# Fitting a minibinder to the helical face of a Cytophagales membrane protein

A glutamate stood out at this site, offering both a charged tip and a short hydrocarbon stem to the side chains gathered around it. It sat on a helix of the target, a putative membrane protein from Cytophagales, opposite a 66-residue minibinder with two helices. Every structure and binding effect described here was computed, not measured.

Target sequence: MKKMTWNALLLACMFAAVSCNTSSDNDSKDAAEEQNEATFDDSNMEDDAEFAVAAADGGMMEVQLGELAQSKGSSQAVKDFGKMMADDHGKANTELKALAQQKNITLPTTLSDKSQKMYDDLSKKTGKDFDKDYMSHMVDDHKDDIDKFQKQADNGNDPDLKSWAANKVPTLKQHLEKAQSVRDAVK

Starting binder: PPLVLSDEQERELRNIYFAFKDRLQELEAELEANGGGGNPVLEFMIERLSYVVDFLRAILFQNQQQ

Here is the predicted structure of the unmutated complex.
């Protein structure tokens, strides 16, 4: 007990020191966008980088909301959906990180202010209200994601990001169908 | 009584939790890619990071289940 508590505190302090910026003067998404504008000044890659940053922020939010749903979900179907979100978007996030590194695209490492607010608002709900609002958000979010990923697949400039986006669209559609089914069941 | 975190404290702790969880997943993938064993430094790092991740998860999600 004593030994465990001290070790956990020491490790947390060391990693907290690595994450040293507690001021929210610039959220992680805004910082990544600024860096990419400098990196890809007057380049066709700026739109590809903008897609990658938005996908990274949304993917982190869906993983974090998925873990929240596993904890707070009232229905087992919502908990199971949350697990699928954390698993599938977690894998996609890792793939996107690797692609972004190859392309010199800077990605956000923490949620944008907008995504953080969504998490905070949902985290204060309980029971059926959590289930309904989480599933409603997941339906809307996946509709938006399908649209954005299809546009990148069709109109992007980087062939690897186009291919990656195209390959994700079928999974996003399966997620949307499942989200709509679970949403209708928890109404 | 459970520890009450401000919204900012919870956000900061959650950022740390997911950063550590991402690192843990990367280390586990590295161990698996190298045959799933025989690297005691990597195994030690995974064990210790798993412990910290579990501790942070308990803090972050204990209050939300009540």
């Amino acid at each position: 007990m004593k030994k465990m508590t001290w070790n956990a505190l020491l490790l947390a302090c060391m990693f907290a020191a690595v994450s040293c910026n507690t001021s929210s003067d610039n959220d992680s998404k805004d910082a990544a966008e600024e860096q990419n504008e400098a990196t890809f000044d007057d380049s066709n890659m700026e739109d590809d980088a903008e897609f990658a940053v938005a996908a990274a922020d949304g993917g982190m939010m869906e993983v974090q909301l998925g873990e929240l749903a596993q904890s707070k979900g009232s229905s087992q179907a919502v908990k199971d959906f949350g697990k699928m979100m954390a698993d599938d978007h977690g894998k996609a996030n890792t793939e996107l990180k690797a692609l972004a590194q190859q392309k010199n695209i800077t990605l956000p490492t923490t949620l944008s202010d907008k995504s953080q607010k969504m998490y905070d608002d949902l985290s204060k709900k309980t029971g059926k209200d959590f289930d309904k609002d989480y599933m409603s958000h997941m339906v809307d979010d996946h509709k938006d994601d399908i649209d954005k990923f299809q546009k990148q697949a069709d109109n992007g400039n980087d062939p690897d990001l186009k291919s990656w986006a195209a390959n994700k669209v079928p999974t996003l559609k399966q997620h949307l169908e499942k989200a709509q089914s679970v949403r209708d069941a928890v109404k | 009584p459970p520890l009450v975190l401000s919204d900012e404290q919870e956000r900061e702790l959650r950022n740390i939790y997911f950063a550590f969880k991402d690192r843990l997943q990367e280390l586990e993938a590295e161990l698996e890619a190298n045959g799933g064993g025989g690297n005691p430094v990597l195994e030690f790092m995974i064990e210790r990071l798993s412990y910290v991740v579990d501790f942070l998860r308990a803090i972050l999600f204990q209050n939300q289940q009540q």

That glutamate was target Glu67, and Tyr17, Phe18 and Lys21 of the binder's first helix all met it. Nearby, binder Arg11 and Arg14 faced target Gln116, while Phe61 of the second helix rested on target Leu68 and Ser71. Each trial was built on and compared with the best design so far, called the baseline.

## The polar patch around target Gln116

Trial 1 combined R14Q, D22Q and Q65N, and the model suggested that they raised affinity. Binder Arg14 had formed a hydrogen bond with target Gln116 and a salt bridge with Asp120. Gln14 gave up the bridge but hydrogen-bonded to both target Gln64 and Gln116, still lying against Tyr119. An amide can donate and accept hydrogen bonds, which may suit a place between glutamines.

Binder Gln22 only grazed the target, and Asn65 made no lasting contact. The binder also shifted, bringing its Glu26 against target Thr94. This trial alone could not apportion the credit, and all three substitutions entered the baseline.

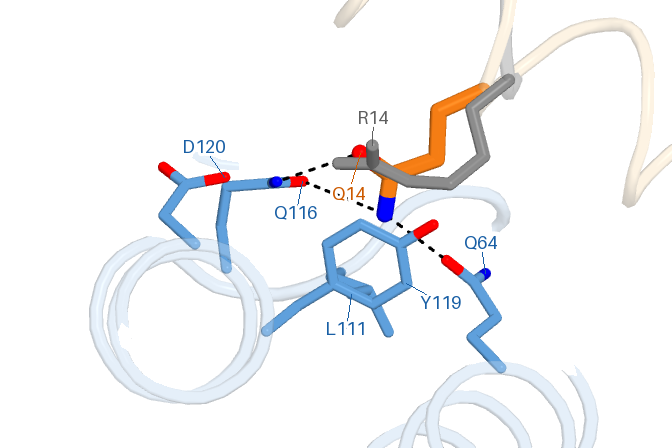
R14Q is shown with the old side chain in gray, the new one in orange, and target Gln64, Leu111, Gln116, Tyr119 and Asp120 in blue. Only one of the repeated predictions is pictured each time, with dashes for its possible hydrogen bonds; the text follows the consensus of the predictions, so the two can differ.

Trial 2, the reversion Q14R, was classified by the prediction as affinity-reducing. Arginine recovered the salt bridge to target Asp120 but lost the hydrogen bonds to target Gln64 and Gln116, and binder Phe61 slipped off target Leu68. With position 14 isolated, the neutral hydrogen bonds appeared to be worth more than the charge pair. Gln14 stayed.

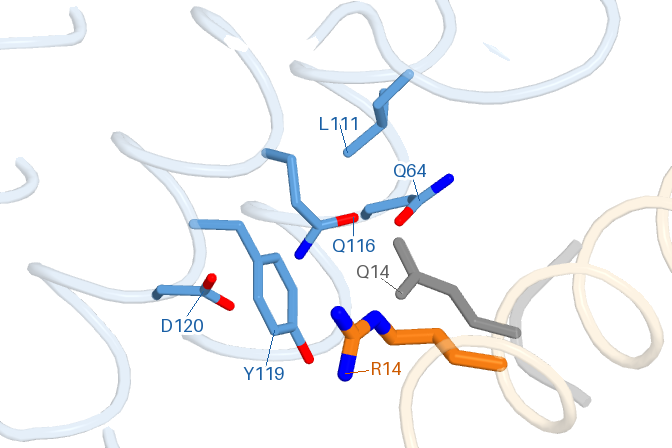
Q14R is shown among target Gln64, Leu111, Gln116, Tyr119 and Asp120.

In trial 3, Q14W was predicted to strongly disfavor complex formation. The binder could no longer be placed reliably, so there were no new contacts to read. A bulky indole presumably could not reproduce the amide's fit between the target glutamines, and the substitution was dropped.

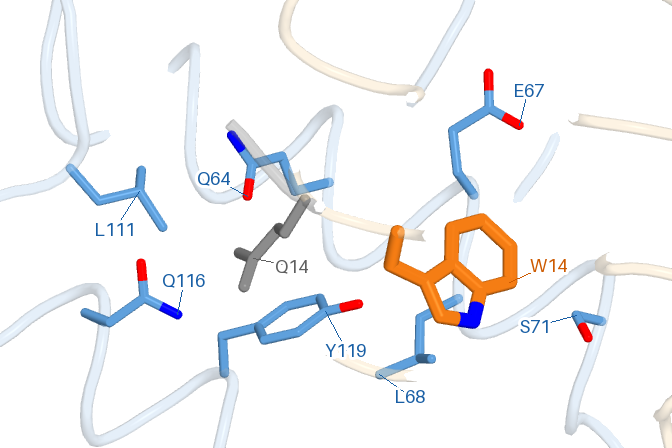
Q14W appears beside target Gln64, Glu67, Leu68, Ser71, Leu111, Gln116 and Tyr119.

## The stretch from target Gly90 to Lys97

The trial 4 variant, carrying L3N, E12D, E26Y and Y51N, lost a great deal of predicted affinity. In the baseline, binder Leu3 had touched target Leu11, binder Glu12 had touched target Val18, and binder Glu26 had lain against target Thr94 while pairing with Lys97. Binder Tyr51 had no stable partner. The variant gave no dependable bound arrangement and was discarded. Losing the charge at position 26 was one plausible cause among several.

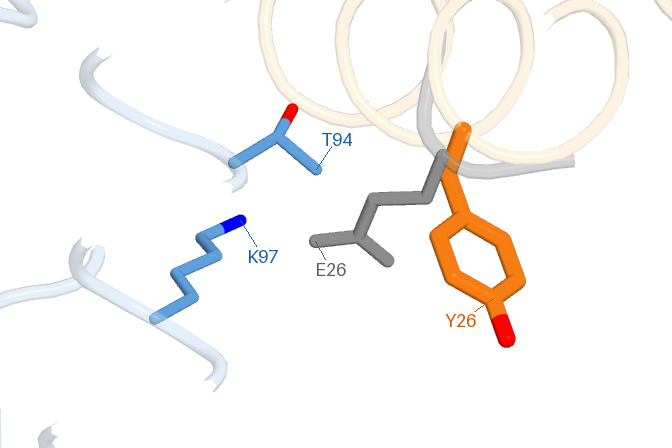
E26Y is drawn with target Thr94 and Lys97.

Q25W, in trial 5, probably left the modelled binder holding on about as tightly as before. Binder Gln25 had rested on target Gly90, where the absence of a side chain leaves room on the helix surface. Tryptophan kept that contact and reached target Val63, while binder Gln22 gained a hydrogen bond to target Thr94 as the binder moved. The contacts did not explain why this brought no clear benefit. The baseline kept Gln25.

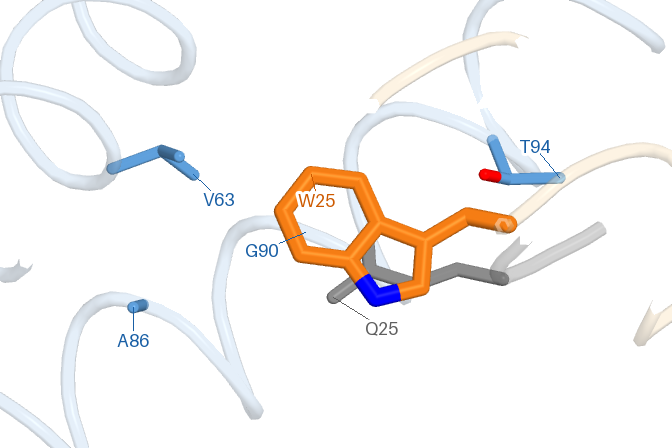
Q25W is shown with target Val63, Ala86, Gly90 and Thr94.

For trial 6, the model suggested that E26K, R57H and Q64H left affinity far lower. Binder Glu26 and Arg57 had formed salt bridges with target Lys97 and Glu67, respectively, and binder Gln64 had leaned on target Ser71 and Lys72. No trustworthy complex emerged. Lysine at position 26 would face another positive charge, and a shorter, mostly neutral histidine would be a poor stand-in for arginine, so either could have contributed. None of the three was kept.

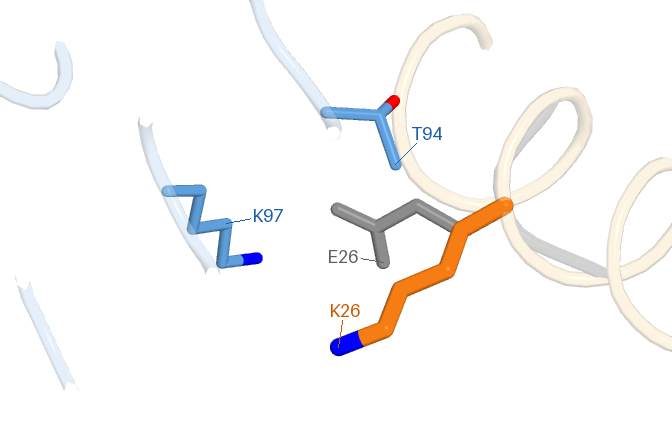
E26K is overlaid on the earlier design's pose, next to target Thr94 and Lys97.

## Around target Glu67 and its flanks

Trial 7 brought together N15L, Y17N, E26D and F55H, a set computed to be strongly affinity-reducing. Binder Tyr17 had hydrogen-bonded to and lain against target Glu67, while binder Asn15, Glu26 and Phe55 had met target Thr110, Lys97 and Leu10, respectively. Asparagine may have been too short to do the tyrosine's job, but with four substitutions and no reliable placement, none could be singled out. The baseline stood.

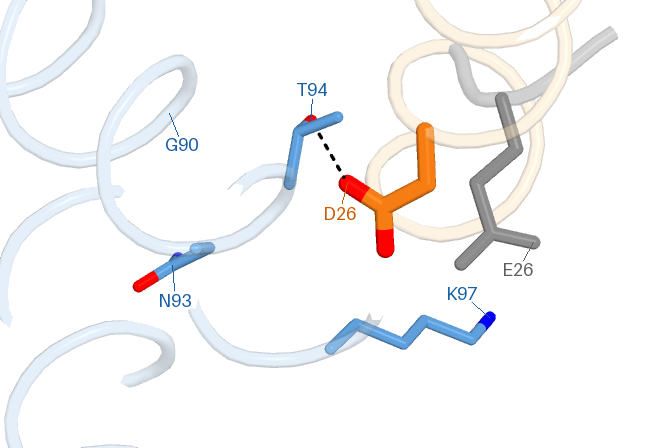
E26D appears with target Gly90, Asn93, Thr94 and Lys97.

In trial 8, Y17T, F18A and R48L likely disfavored complex formation, by a large predicted margin. Binder Phe18 had covered target Val63, Gln64 and Glu67, with binder Tyr17 alongside, whereas binder Arg48 had made no persistent contact. The model could not settle on a complex, plausibly because removing neighboring rings stripped away much of the central packing surface. The set was dropped.

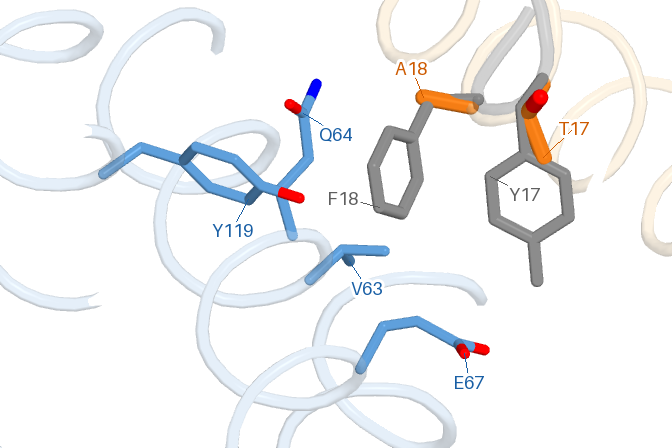
F18A and Y17T are superimposed on the earlier design's pose with target Val63, Gln64, Glu67 and Tyr119.

The L3Y, Q9M, L13M and Y51M variant of trial 9 lost predicted affinity. Binder Leu3 had sat against target Leu11, and binder Gln9 and Leu13 had brushed target Phe15 and Met14. None of the new side chains engaged the target consistently, and binder Gln64 drifted off target Ser71. These largely hydrophobic replacements apparently found nothing to bury against, and they were not retained.

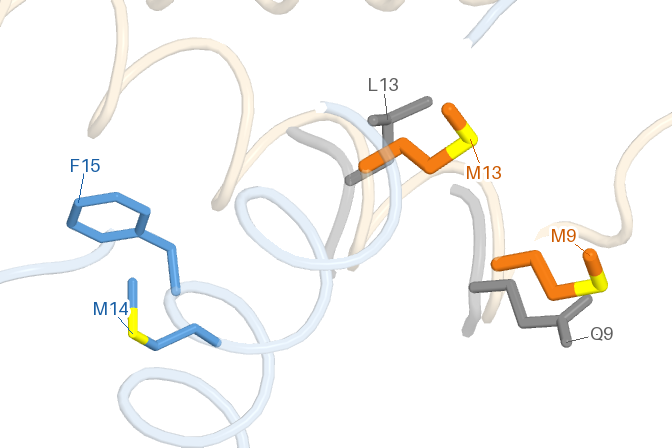
Q9M and L13M are shown with target Met14 and Phe15.

Trial 10 made Y17K alone, which probably left the modelled binder binding far less tightly. Lysine might look like a natural partner for target Glu67, yet no credible bound structure resulted. Tyrosine had supplied a hydrogen bond from a rigid ring that also packed against the glutamate, a combination that a flexible charged chain seemingly could not replace. That reading also fitted the earlier sets containing asparagine or threonine here. Tyr17 remained.

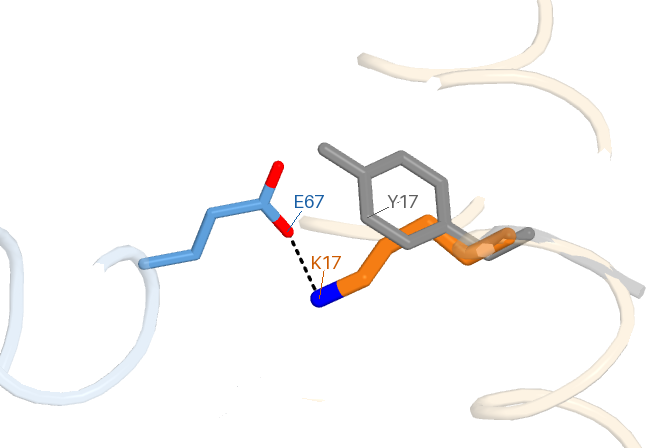
Y17K is drawn beside target Glu67.

In trial 11, the model suggested that R11S, E26T and Y51K lowered affinity sharply. Binder Arg11 had rested on target Gln116 and paired with Asp120, while binder Glu26 had paired with target Lys97. Short, neutral replacements would remove salt bridges at both ends of the first helix's contact strip, which may be why the binder found no dependable position. The separate effects were unresolved, and the baseline was unchanged.

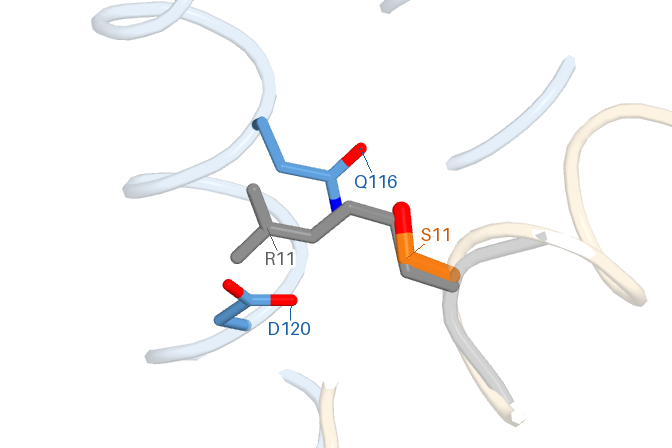
R11S is laid onto the earlier design's pose near target Gln116 and Asp120.

## Across target Val63, Gln64 and Thr94

Trial 12 introduced E8K, K21Y, Q25V and Y51E, and the prediction classed them as affinity-enhancing. Binder Lys21 had formed a salt bridge with target Glu67, whereas Tyr21 lay across both Glu67 and Val63. Binder Val25 kept the contact with target Gly90, binder Lys8 had no regular partner, and binder Glu51 just skimmed target Met4.

As the binder shifted, its Gln22 gained a hydrogen bond to target Thr94, and its Tyr17 lost packing against target Glu67 while retaining the hydrogen bond. Better nonpolar coverage may have outweighed the lost charge pair, though no substitution was isolated. All four joined the baseline.

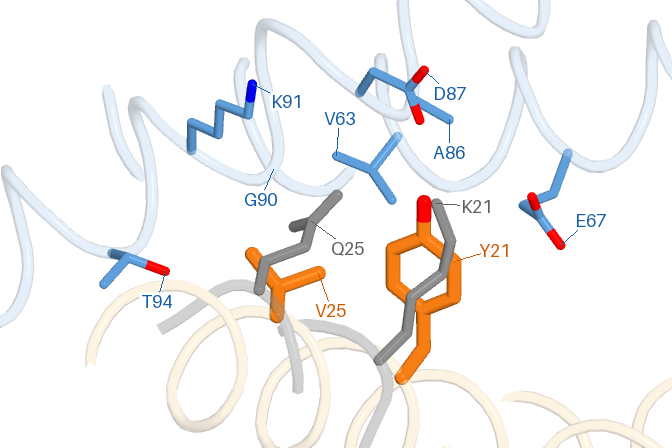
K21Y and Q25V appear with target Val63, Glu67, Ala86, Asp87, Gly90, Lys91 and Thr94.

In trial 13, the reversions Q14R, V25Q and E51Y were predicted to disfavor complex formation heavily. Binder Arg14 again traded hydrogen bonds with target Gln64 and Gln116 for the Asp120 bridge. Binder Gln25 still met target Gly90 and binder Tyr51 had no stable contact, but binder Gln22 lost its bond to target Thr94. The direction agreed with trial 2, although the other reversions may have added to the loss. All were discarded.

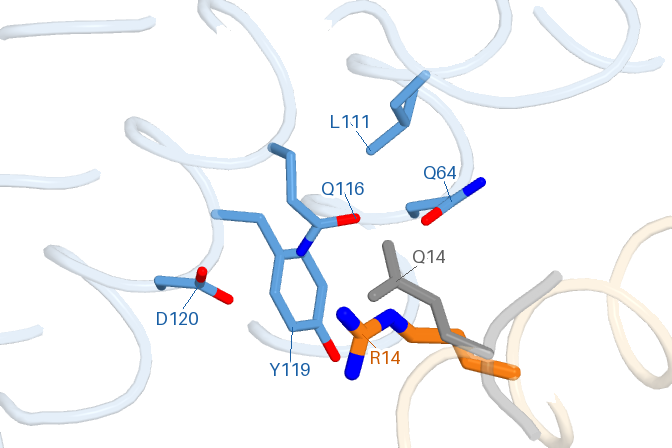
Q14R is shown with target Gln64, Leu111, Gln116, Tyr119 and Asp120.

The E26D variant of trial 14 gained predicted affinity. Aspartate preserved the packing against target Thr94 and the salt bridge with Lys97, and added a hydrogen bond to Thr94. Binder Gln22 also picked up a hydrogen bond to target Asn93. Shortening the side chain by one methylene apparently placed the same charge more favorably, and Asp26 entered the baseline. This substitution had also been part of the unsuccessful trial 7, a reminder that a losing combination can hide a useful change.

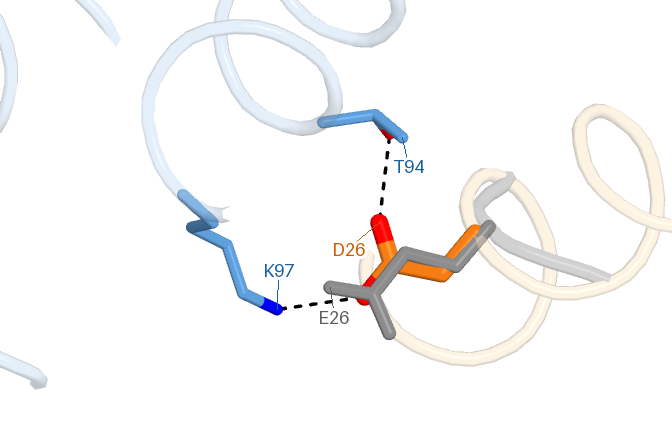
E26D is drawn next to target Thr94 and Lys97.

## The edge at target Lys72

In trial 15, F20L, R57K and Q64L probably left the modelled binder binding about as tightly. Binder Phe20 had only grazed target Leu11 and Phe15, while its leucine replacement settled against target Met14. Binder Lys57 preserved the salt bridge to target Glu67. At binder position 64, packing against target Lys72 gave way to a backbone hydrogen bond with it and a contact with target Ser123. Binder Phe18 also reached target Tyr119. These exchanges seemed tolerated as a group but were not carried forward.

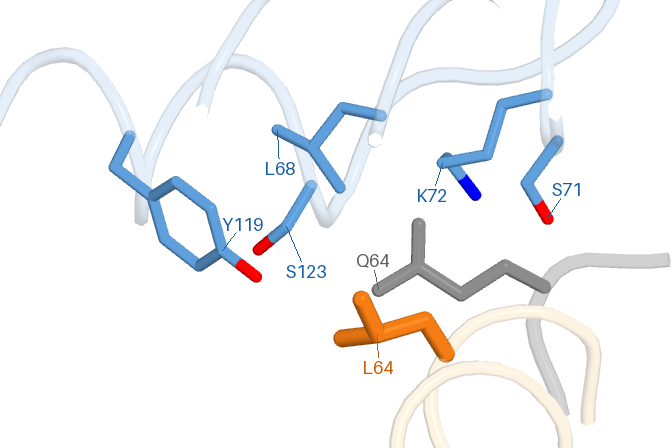
Binder Q64L is shown with target Leu68, Ser71, Lys72, Tyr119 and Ser123.

## The interface as a whole

The best design came from trial 14 and was predicted to bind far better than the starting one, with a confidently modelled interface. It carried E8K, R14Q, K21Y, D22Q, Q25V, E26D, Y51E and Q65N.

Final binder: PPLVLSDKQERELQNIYFAFYQRLVDLEAELEANGGGGNPVLEFMIERLSEVVDFLRAILFQNQNQ

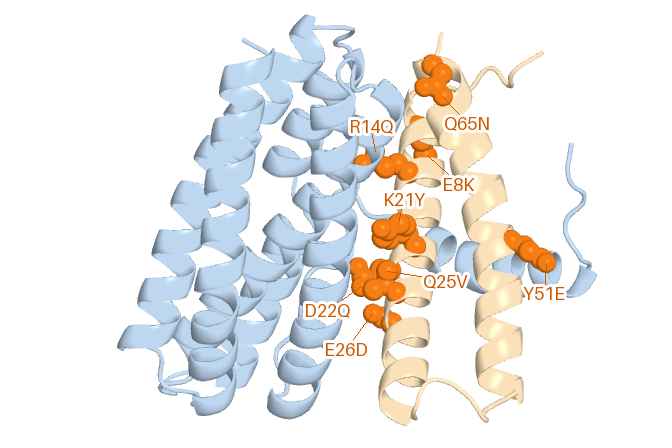
The final complex is shown with the target in pale blue, the binder in pale orange, and side chains that differ from the start as orange spheres.

The predictions favored an aromatic center on the binder's first helix, with Tyr17 hydrogen-bonding to target Glu67 and Phe18 and Tyr21 covering target Val63 and Glu67. On either side, they favored an amide at binder position 14 for target Gln64 and Gln116, and a short acid at binder position 26 for target Thr94 and Lys97. Single substitutions supported the choices at 14, 17 and 26.

With less direct evidence, they also favored positive charges at binder positions 11 and 57 for target Asp120 and Glu67, an amide at binder position 22 for target Asn93 and Thr94, and binder Phe61 against target Leu68 and Ser71. They argued against arginine or tryptophan at binder position 14, lysine at 17, and combinations that removed the central rings or the acid at 26.